Researcher: The target is a putative albicidin resistance protein from Gammaproteobacteria.

Target sequence: MPPSRRWLNRPASRPAIIAYITEAFAESKLAIWARYLDEEEMAFTRQHYFDRLQEWPALVAKLHQACREGVAPDSASGQALARAWLELFQSYAGTRPQTLQKFRRAMEQEPHLMKGTWMTPAVLSWLQQATGSLMRQAQGPAAG

Starting nanobody, numbered sequentially: EVQLVESGGGLVQAGGSLRLSCVASGITLSNSVTAWYRQPPGNERDWVATIYRGSTQYADSVKGRFTVSRDNAKNTLYLQMNSLEPEDTATYYCWDSRAFIWGQGTLVTVSS

The two are predicted to dock like this:
Amino acid sequence: MPPSRRWLNRPASRPAIIAYITEAFAESKLAIWARYLDEEEMAFTRQHYFDRLQEWPALVAKLHQACREGVAPDSASGQALARAWLELFQSYAGTRPQTLQKFRRAMEQEPHLMKGTWMTPAVLSWLQQATGSLMRQAQGPAAG
Amino acid sequence: EVQLVESGGGLVQAGGSLRLSCVASGITLSNSVTAWYRQPPGNERDWVATIYRGSTQYADSVKGRFTVSRDNAKNTLYLQMNSLEPEDTATYYCWDSRAFIWGQGTLVTVSS
């Protein structure tokens, strides 16, 4: 059987508490996304949003560290972080460019989507530069 | 070294069928978001289909005609294309989110 949300019932620990808080905001995020996504897009996101949710705190911590240490967004390590971020994002957003654009628009219009993420404006700006550089170099699908 | 190699393209008359394959080496596709894209001659690359953990999504222009699938034992992504139309003429590429690379592409030409 695939893993379930039973880990939400484990005794409190710092990683489990962080994951629980992130999931506690999940329904409000899904409600916001429903105003931007069509029915098929929303079904994909709702089905997969929780699959890798517990991986986000570690990735966000690495993004903060890279930003604090002045890692260049276009460096090898910066690009590796950008790829990791895109991989997690696409696991619930898919790869359709128009869908990715809807997610980007929602993030710009809906400040409540940032609740529980621990992202700062500095980290977001760094990430935008890193993902932009990645897309220019690889001719990959639009990440939105 | 990670590679994606597409194959199965060719010339086909409208209404015909083709099956494209994308064989991965150096990486395992089984838990990646993988996708097919196509680039019509002189145009930008367009998204065609995505597969992730048994969920699939399709561009409106191919729904009902194309089916994406993956054979994890063969580390291969497939695109079954039925009821082909001249507008499906393009170079088809596979893409993998973890590897973040494209294959060389395989040309599909649909004649009327």

Modeller: All structures and binding outcomes here are computed predictions rather than measurements.

Researcher: What does A99W do? The binder's A99, in CDR3, has no lasting contact with the target.

Modeller: Predicted binding is sharply reduced, and the mutant has no reliable placement on the target. Lost contacts cannot explain this; the bulky indole may disturb the loop's shape.

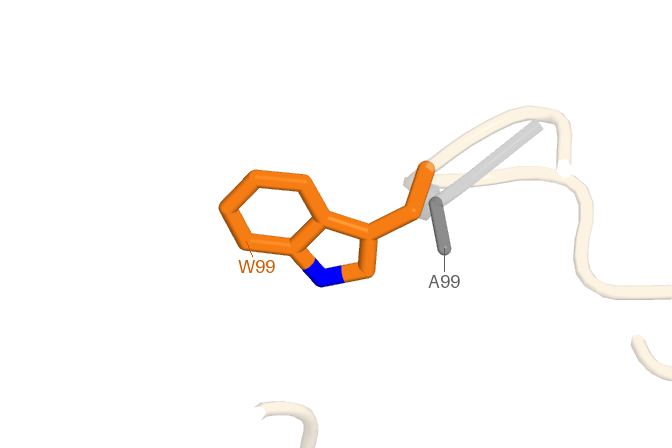
A99W overlaid on the earlier pose, old side chain gray and new orange; target residues, blue in these close-ups, are too distant to appear. Throughout, dashed lines are the polar contacts of just the one model drawn; the discussion ignores those that don't recur across predictions.

Researcher: And Y52N with S55Q, in CDR2? Y52 lies against the target's F44, H48 and S91, while S55 touches F44 and hydrogen-bonds to Q47 and H48.

Modeller: The pair is expected to hurt badly. No dependable complex emerges. Losing the aromatic ring or lengthening the short hydrogen-bonding side chain could each be responsible.

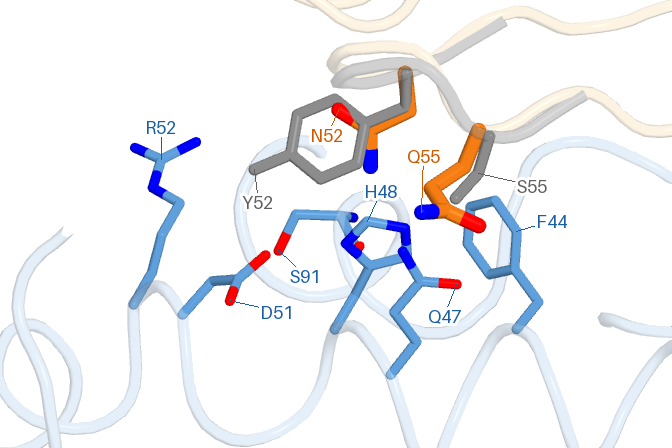
Y52N and S55Q on the earlier pose, with target F44, Q47, H48 and S91.

Researcher: What about A99W with F100Y? A99 is uninvolved, but F100 nestles among the target's R83, L86, L134, M135 and A138.

Modeller: This mutant underperforms severely in silico, and its position is uncertain. A99W does that alone, so we learn little about the tyrosine.

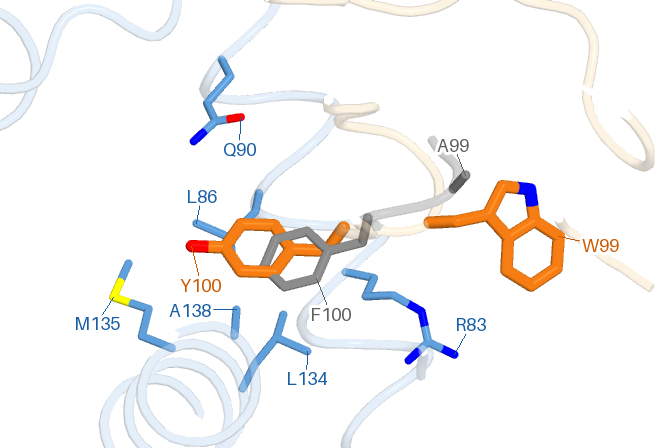
F100Y and A99W, with target R83, L86, L134, M135 and A138.

Researcher: Suppose we combine S55A and R98H. S55 bonds to the target's Q47 and H48, and CDR3's R98 rests against its E87.

Modeller: Predicted binding drops steeply, leaving no trustworthy pose. Alanine lacks the hydroxyl, and histidine is a shorter, mostly neutral partner for glutamate. Either loss might matter.

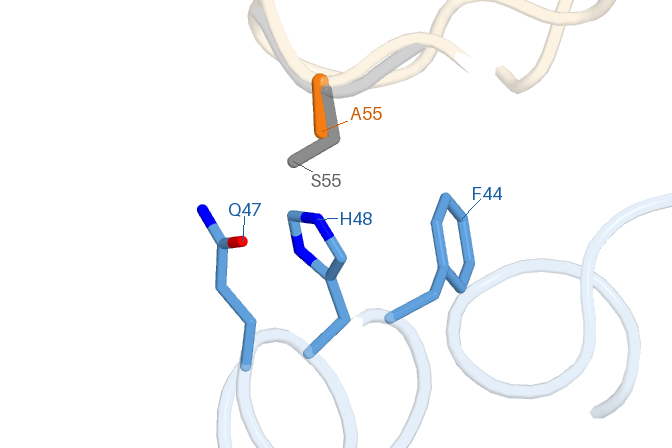
S55A on the earlier pose, with target F44, Q47 and H48.

Researcher: How does Q57P fare? Q57, in CDR2, touches the target's F44.

Modeller: It is predicted to impair binding. Proline still meets F44 and the binder's A35 settles against target T95, but the binder's D60 comes near target E40. Repulsion between those acids may contribute.

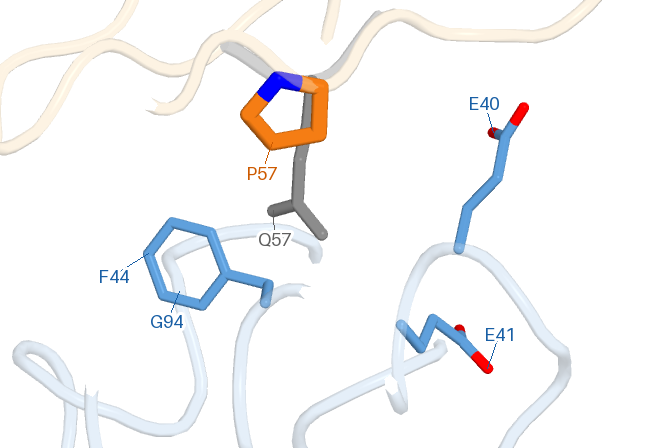
Q57P, with target E40, E41, F44 and G94.

Researcher: And Y52R with Q57G? Both original residues contact the target's F44, and Y52 also reaches H48 and S91.

Modeller: Predicted binding is greatly reduced, with no credible docking. Swapping a ring for a flexible charge and deleting a side chain probably strips the cover from F44, though their shares are unknown.

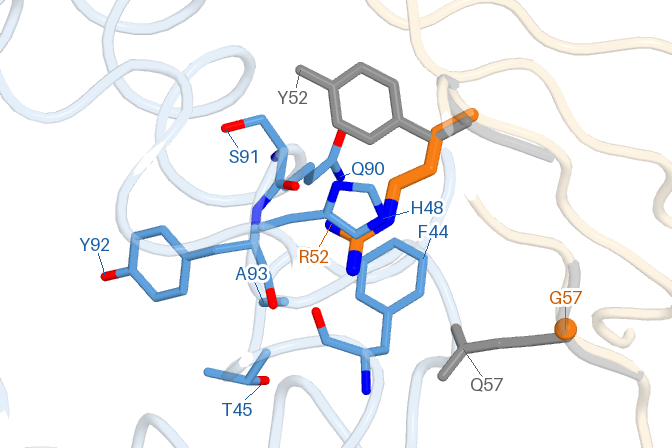
Y52R and Q57G on the earlier pose, with target F44, H48 and S91.

Researcher: What happens with A35L and F100I? A35, in CDR1, only grazes the target's T95, while F100 occupies the patch around L86 and L134.

Modeller: Together they are expected to hurt considerably. The binding mode becomes unclear. Leucine may crowd a tight space, or isoleucine may fill the patch less well than a flat ring.

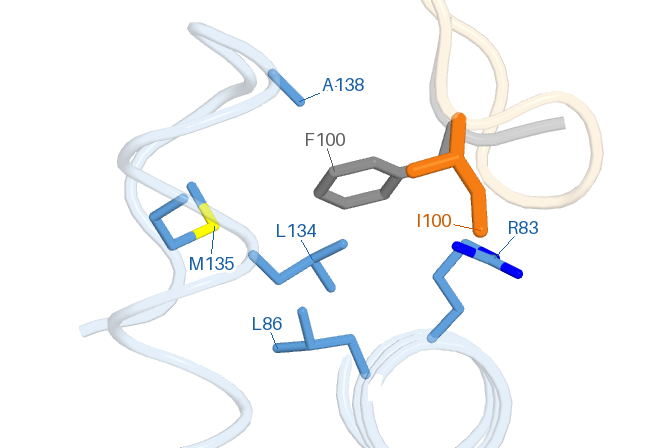
F100I on the earlier pose, with target R83, L86, L134, M135 and A138.

Researcher: How about T50L with Q57V, both in CDR2? T50 hydrogen-bonds to the target's T95, and Q57 leans on F44.

Modeller: The mutant falls far behind the working design in silico and finds no convincing pose. Leucine cannot make threonine's hydrogen bond, a plausible cause, but the valine's effect is not separated.

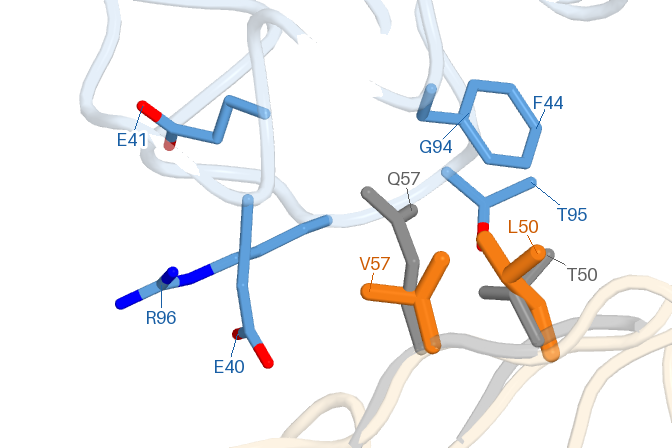
Q57V and T50L on the earlier pose, with target F44, G94, T95 and R96.

Researcher: And S55A with F100L? S55 engages the target's Q47 and H48, and F100 its largely hydrophobic patch at L86.

Modeller: These are predicted to impair binding heavily, and the complex is poorly defined. A hydroxyl and an aromatic ring vanish from separate parts of the interface, so neither can be singled out.

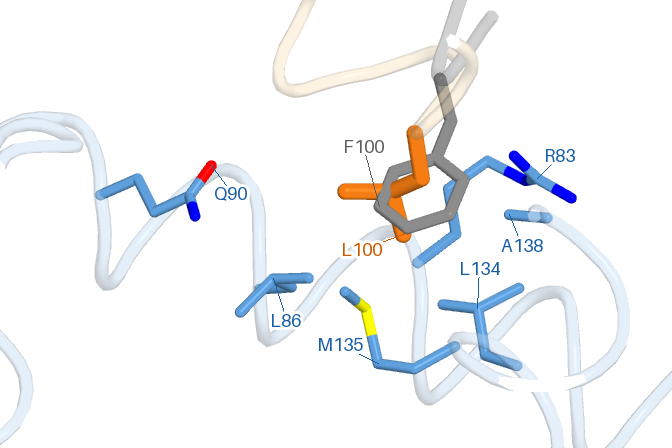
F100L, with target R83, L86, L134, M135 and A138.

Researcher: What of Y52E with S55P? Both original residues sit against the target's F44 and H48.

Modeller: Predicted binding is much reduced, without a reliable pose. Glutamate is probably a poor match for that aromatic surface, and proline removes the hydroxyl while constraining the loop.

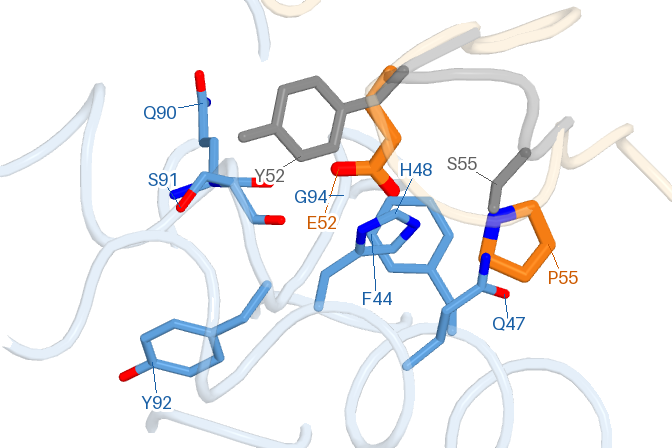
Y52E and S55P on the earlier pose, with target F44, Q47, H48 and S91.

Researcher: What does T34N do? T34, in CDR1, makes no persistent target contact.

Modeller: Predicted binding is improved, and this becomes the working design. N34 stays off the target too, but its neighbour A35 now rests on target T95. The effect may be indirect, through a shift in the binder's backbone.

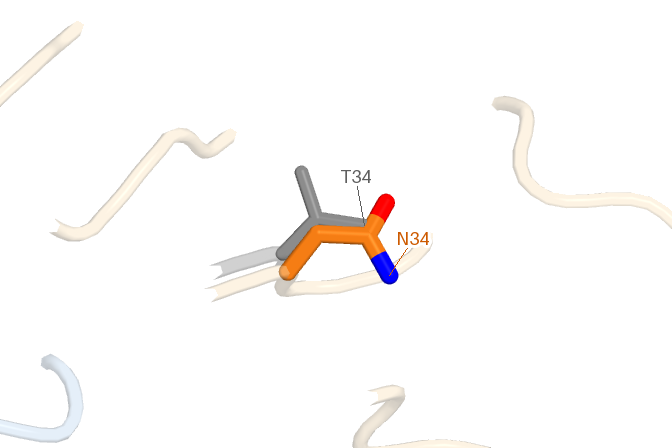
T34N, with no target residue near enough to draw.

Researcher: And V33L on that background? V33, in CDR1, touches the target's S91.

Modeller: It is expected to hurt a great deal. The nanobody loses its defined placement. Leucine branches farther from the backbone than valine, and that shape may not fit here.

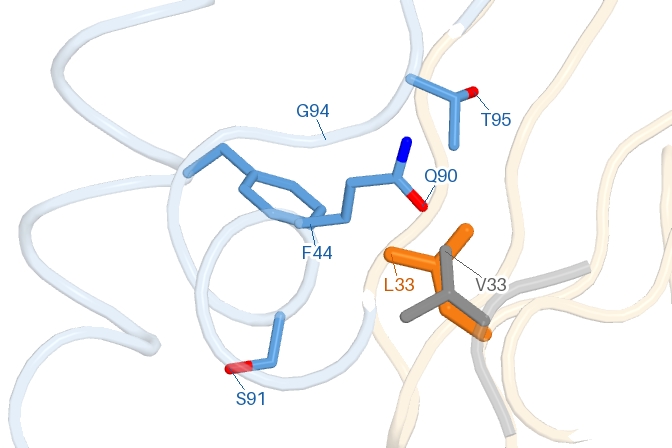
V33L, with target Q90, S91, G94 and T95.

Researcher: What about T50S? The binder's T50 both hydrogen-bonds to the target's T95 and presses against it.

Modeller: The mutant underperforms by a wide margin in silico, with no secure pose. Serine keeps the hydroxyl, so threonine's methyl group probably matters, by filling space or orienting the bond.

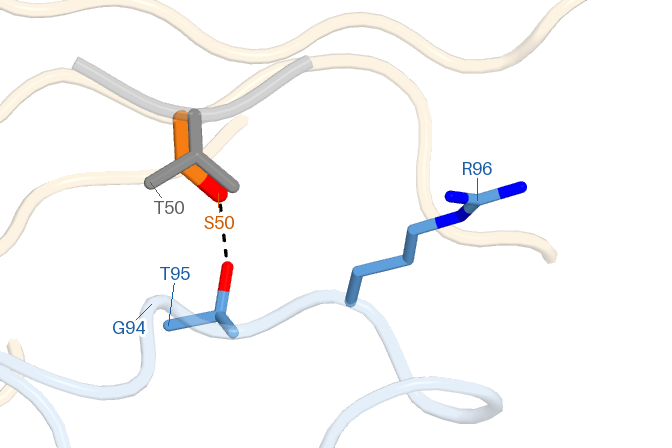
T50S, with target G94, T95 and R96.

Researcher: How do S55Y and Y58L fare in CDR2? S55 bonds to the target's Q47 and H48, and Y58 merely brushes E40.

Modeller: Predicted binding is strongly reduced. Y55 touches F44, Q47 and H48 without the hydrogen bonds, and L58 has no consistent contact. The binder's Y37 gains target P97, but its D60 approaches E40. The missing bonds and like charges may both cost something.

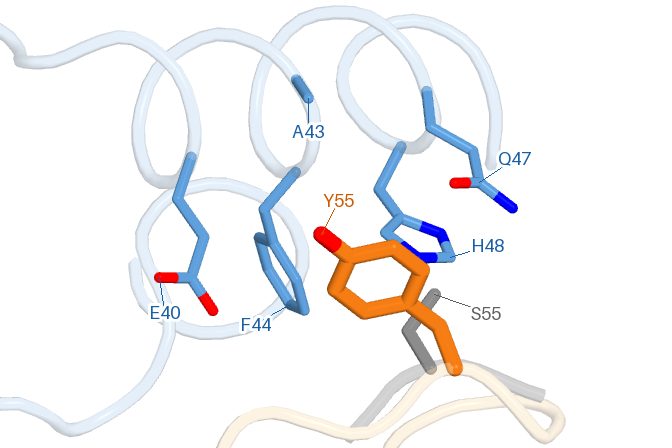
S55Y, with target E40, F44, Q47 and H48.

Researcher: And S97G with F100Y, in CDR3? S97 skims the target's E87 and Q90, while F100 contacts R83, L86, L134, M135 and A138.

Modeller: The pair is predicted to improve binding, and both join the working design. G97 lightly touches R83 and E87, and Y100 keeps the patch except for M135. Tyrosine preserves the ring, and glycine may let the loop relax, but neither earns the credit alone.

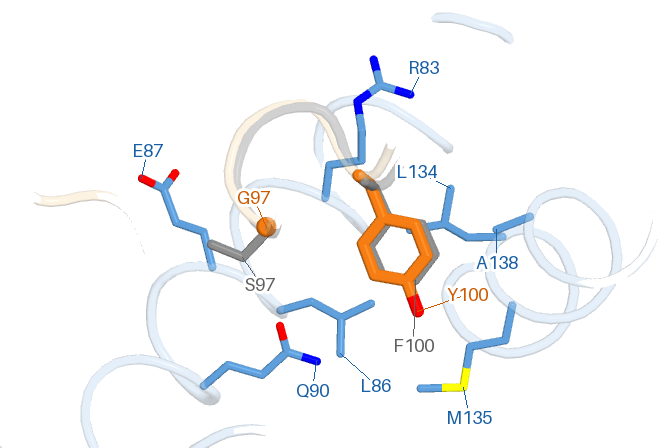
F100Y and S97G, with target R83, L86, E87, L134 and A138.

Researcher: What about V33I with Q57P? V33 contacts the target's S91, and Q57 its F44.

Modeller: This mutant outperforms the working design in silico, so both are kept. I33 now meets target Q90 and T95, and P57 stays on F44. The binder's Y37 gains a hydrogen bond to T95, Y100 regains M135, and W102 touches G140. Isoleucine probably adds reach while keeping valine's branching near the backbone. Q57P alone was predicted to hurt, which points toward V33I, but the background has changed too.

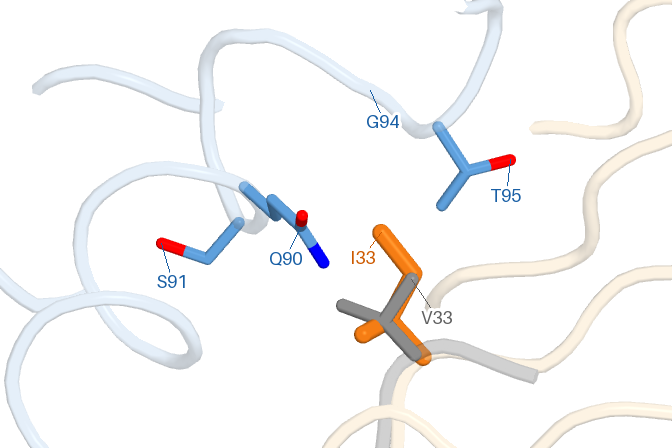
V33I, with target Q90, S91, G94 and T95.

Researcher: And T50V with W95R? T50 hydrogen-bonds to the target's T95, and CDR3's W95 lies across target Q90 and T95.

Modeller: They are expected to hurt severely, and no clear pose remains. Valine copies threonine's shape without its hydroxyl, while arginine replaces a broad ring with a charge. Either could undo the fit around target T95.

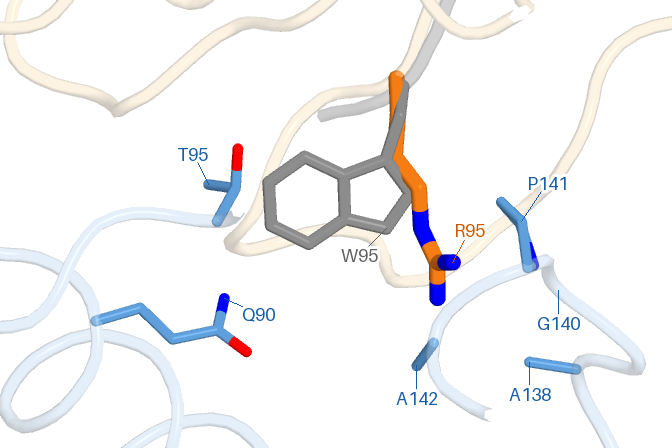
W95R on the earlier pose, with target Q90, T95 and P141.

Researcher: What happens with I33F and G54R? I33 rests on the target's Q90 and T95, while G54, in CDR2, has no regular contact.

Modeller: Predicted binding falls sharply, and the placement is unreliable. Phenylalanine may be too large, consistent with leucine's result there, or arginine may strain a turn that needs glycine.

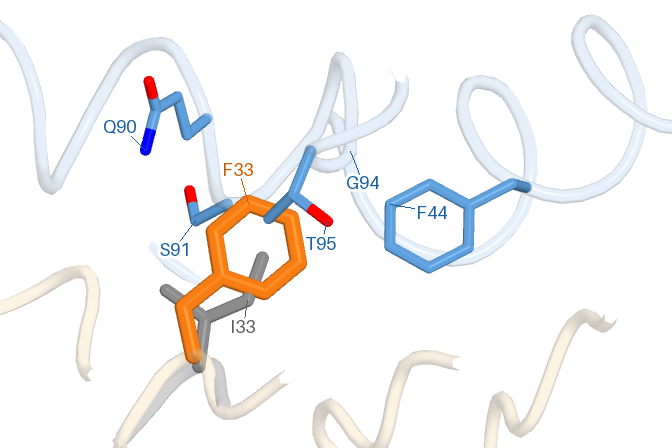
I33F and G54R on the earlier pose, with target Q90, S91 and T95.

Researcher: Which design is best overall?

Modeller: The one carrying V33I, T34N, Q57P, S97G and F100Y. Its predicted binding is greatly improved over the start, and its interface is modelled with confidence.

Final sequence: EVQLVESGGGLVQAGGSLRLSCVASGITLSNSINAWYRQPPGNERDWVATIYRGSTPYADSVKGRFTVSRDNAKNTLYLQMNSLEPEDTATYYCWDGRAYIWGQGTLVTVSS

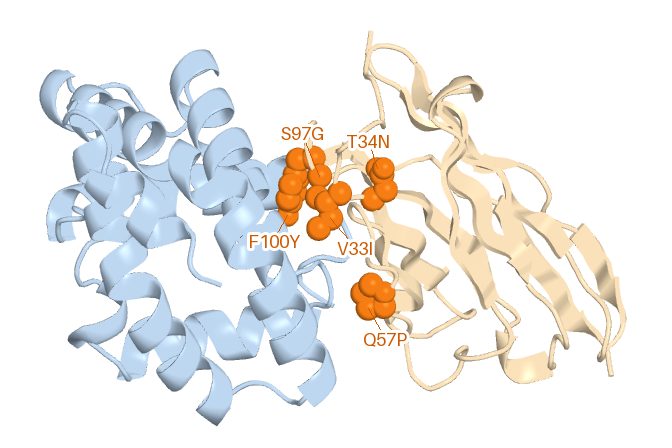
The final complex, target pale blue and binder pale orange, with side chains that differ from the start as orange spheres.

Researcher: So what does this target want from a binder?

Modeller: The predictions favor a close fit around the target's T95, with hydrogen bonds from the binder's Y37, W47 and T50 and packing from I33 and W95. Position 50 seems to need threonine, and position 33 a beta-branched hydrophobic residue.

At the target's F44, Q47 and H48, they favor aromatic Y52 and small, hydrogen-bonding S55, although those positions only change in pairs. The patch around target L86 and L134 appears to suit a ring at binder position 100, either phenylalanine or tyrosine. The binder's R53, K63 and R98 form salt bridges with target D51, E40 and E87 respectively, while its R45 and W102 meet P141.

The predictions argue against tryptophan at binder position 99, leucine at 33 and serine at 50. More tentatively, they discourage removing the rings at 52, 95 and 100 or the hydroxyl at 55. Acidic residues near target E40 also deserve caution, though the best design tolerates D60 there.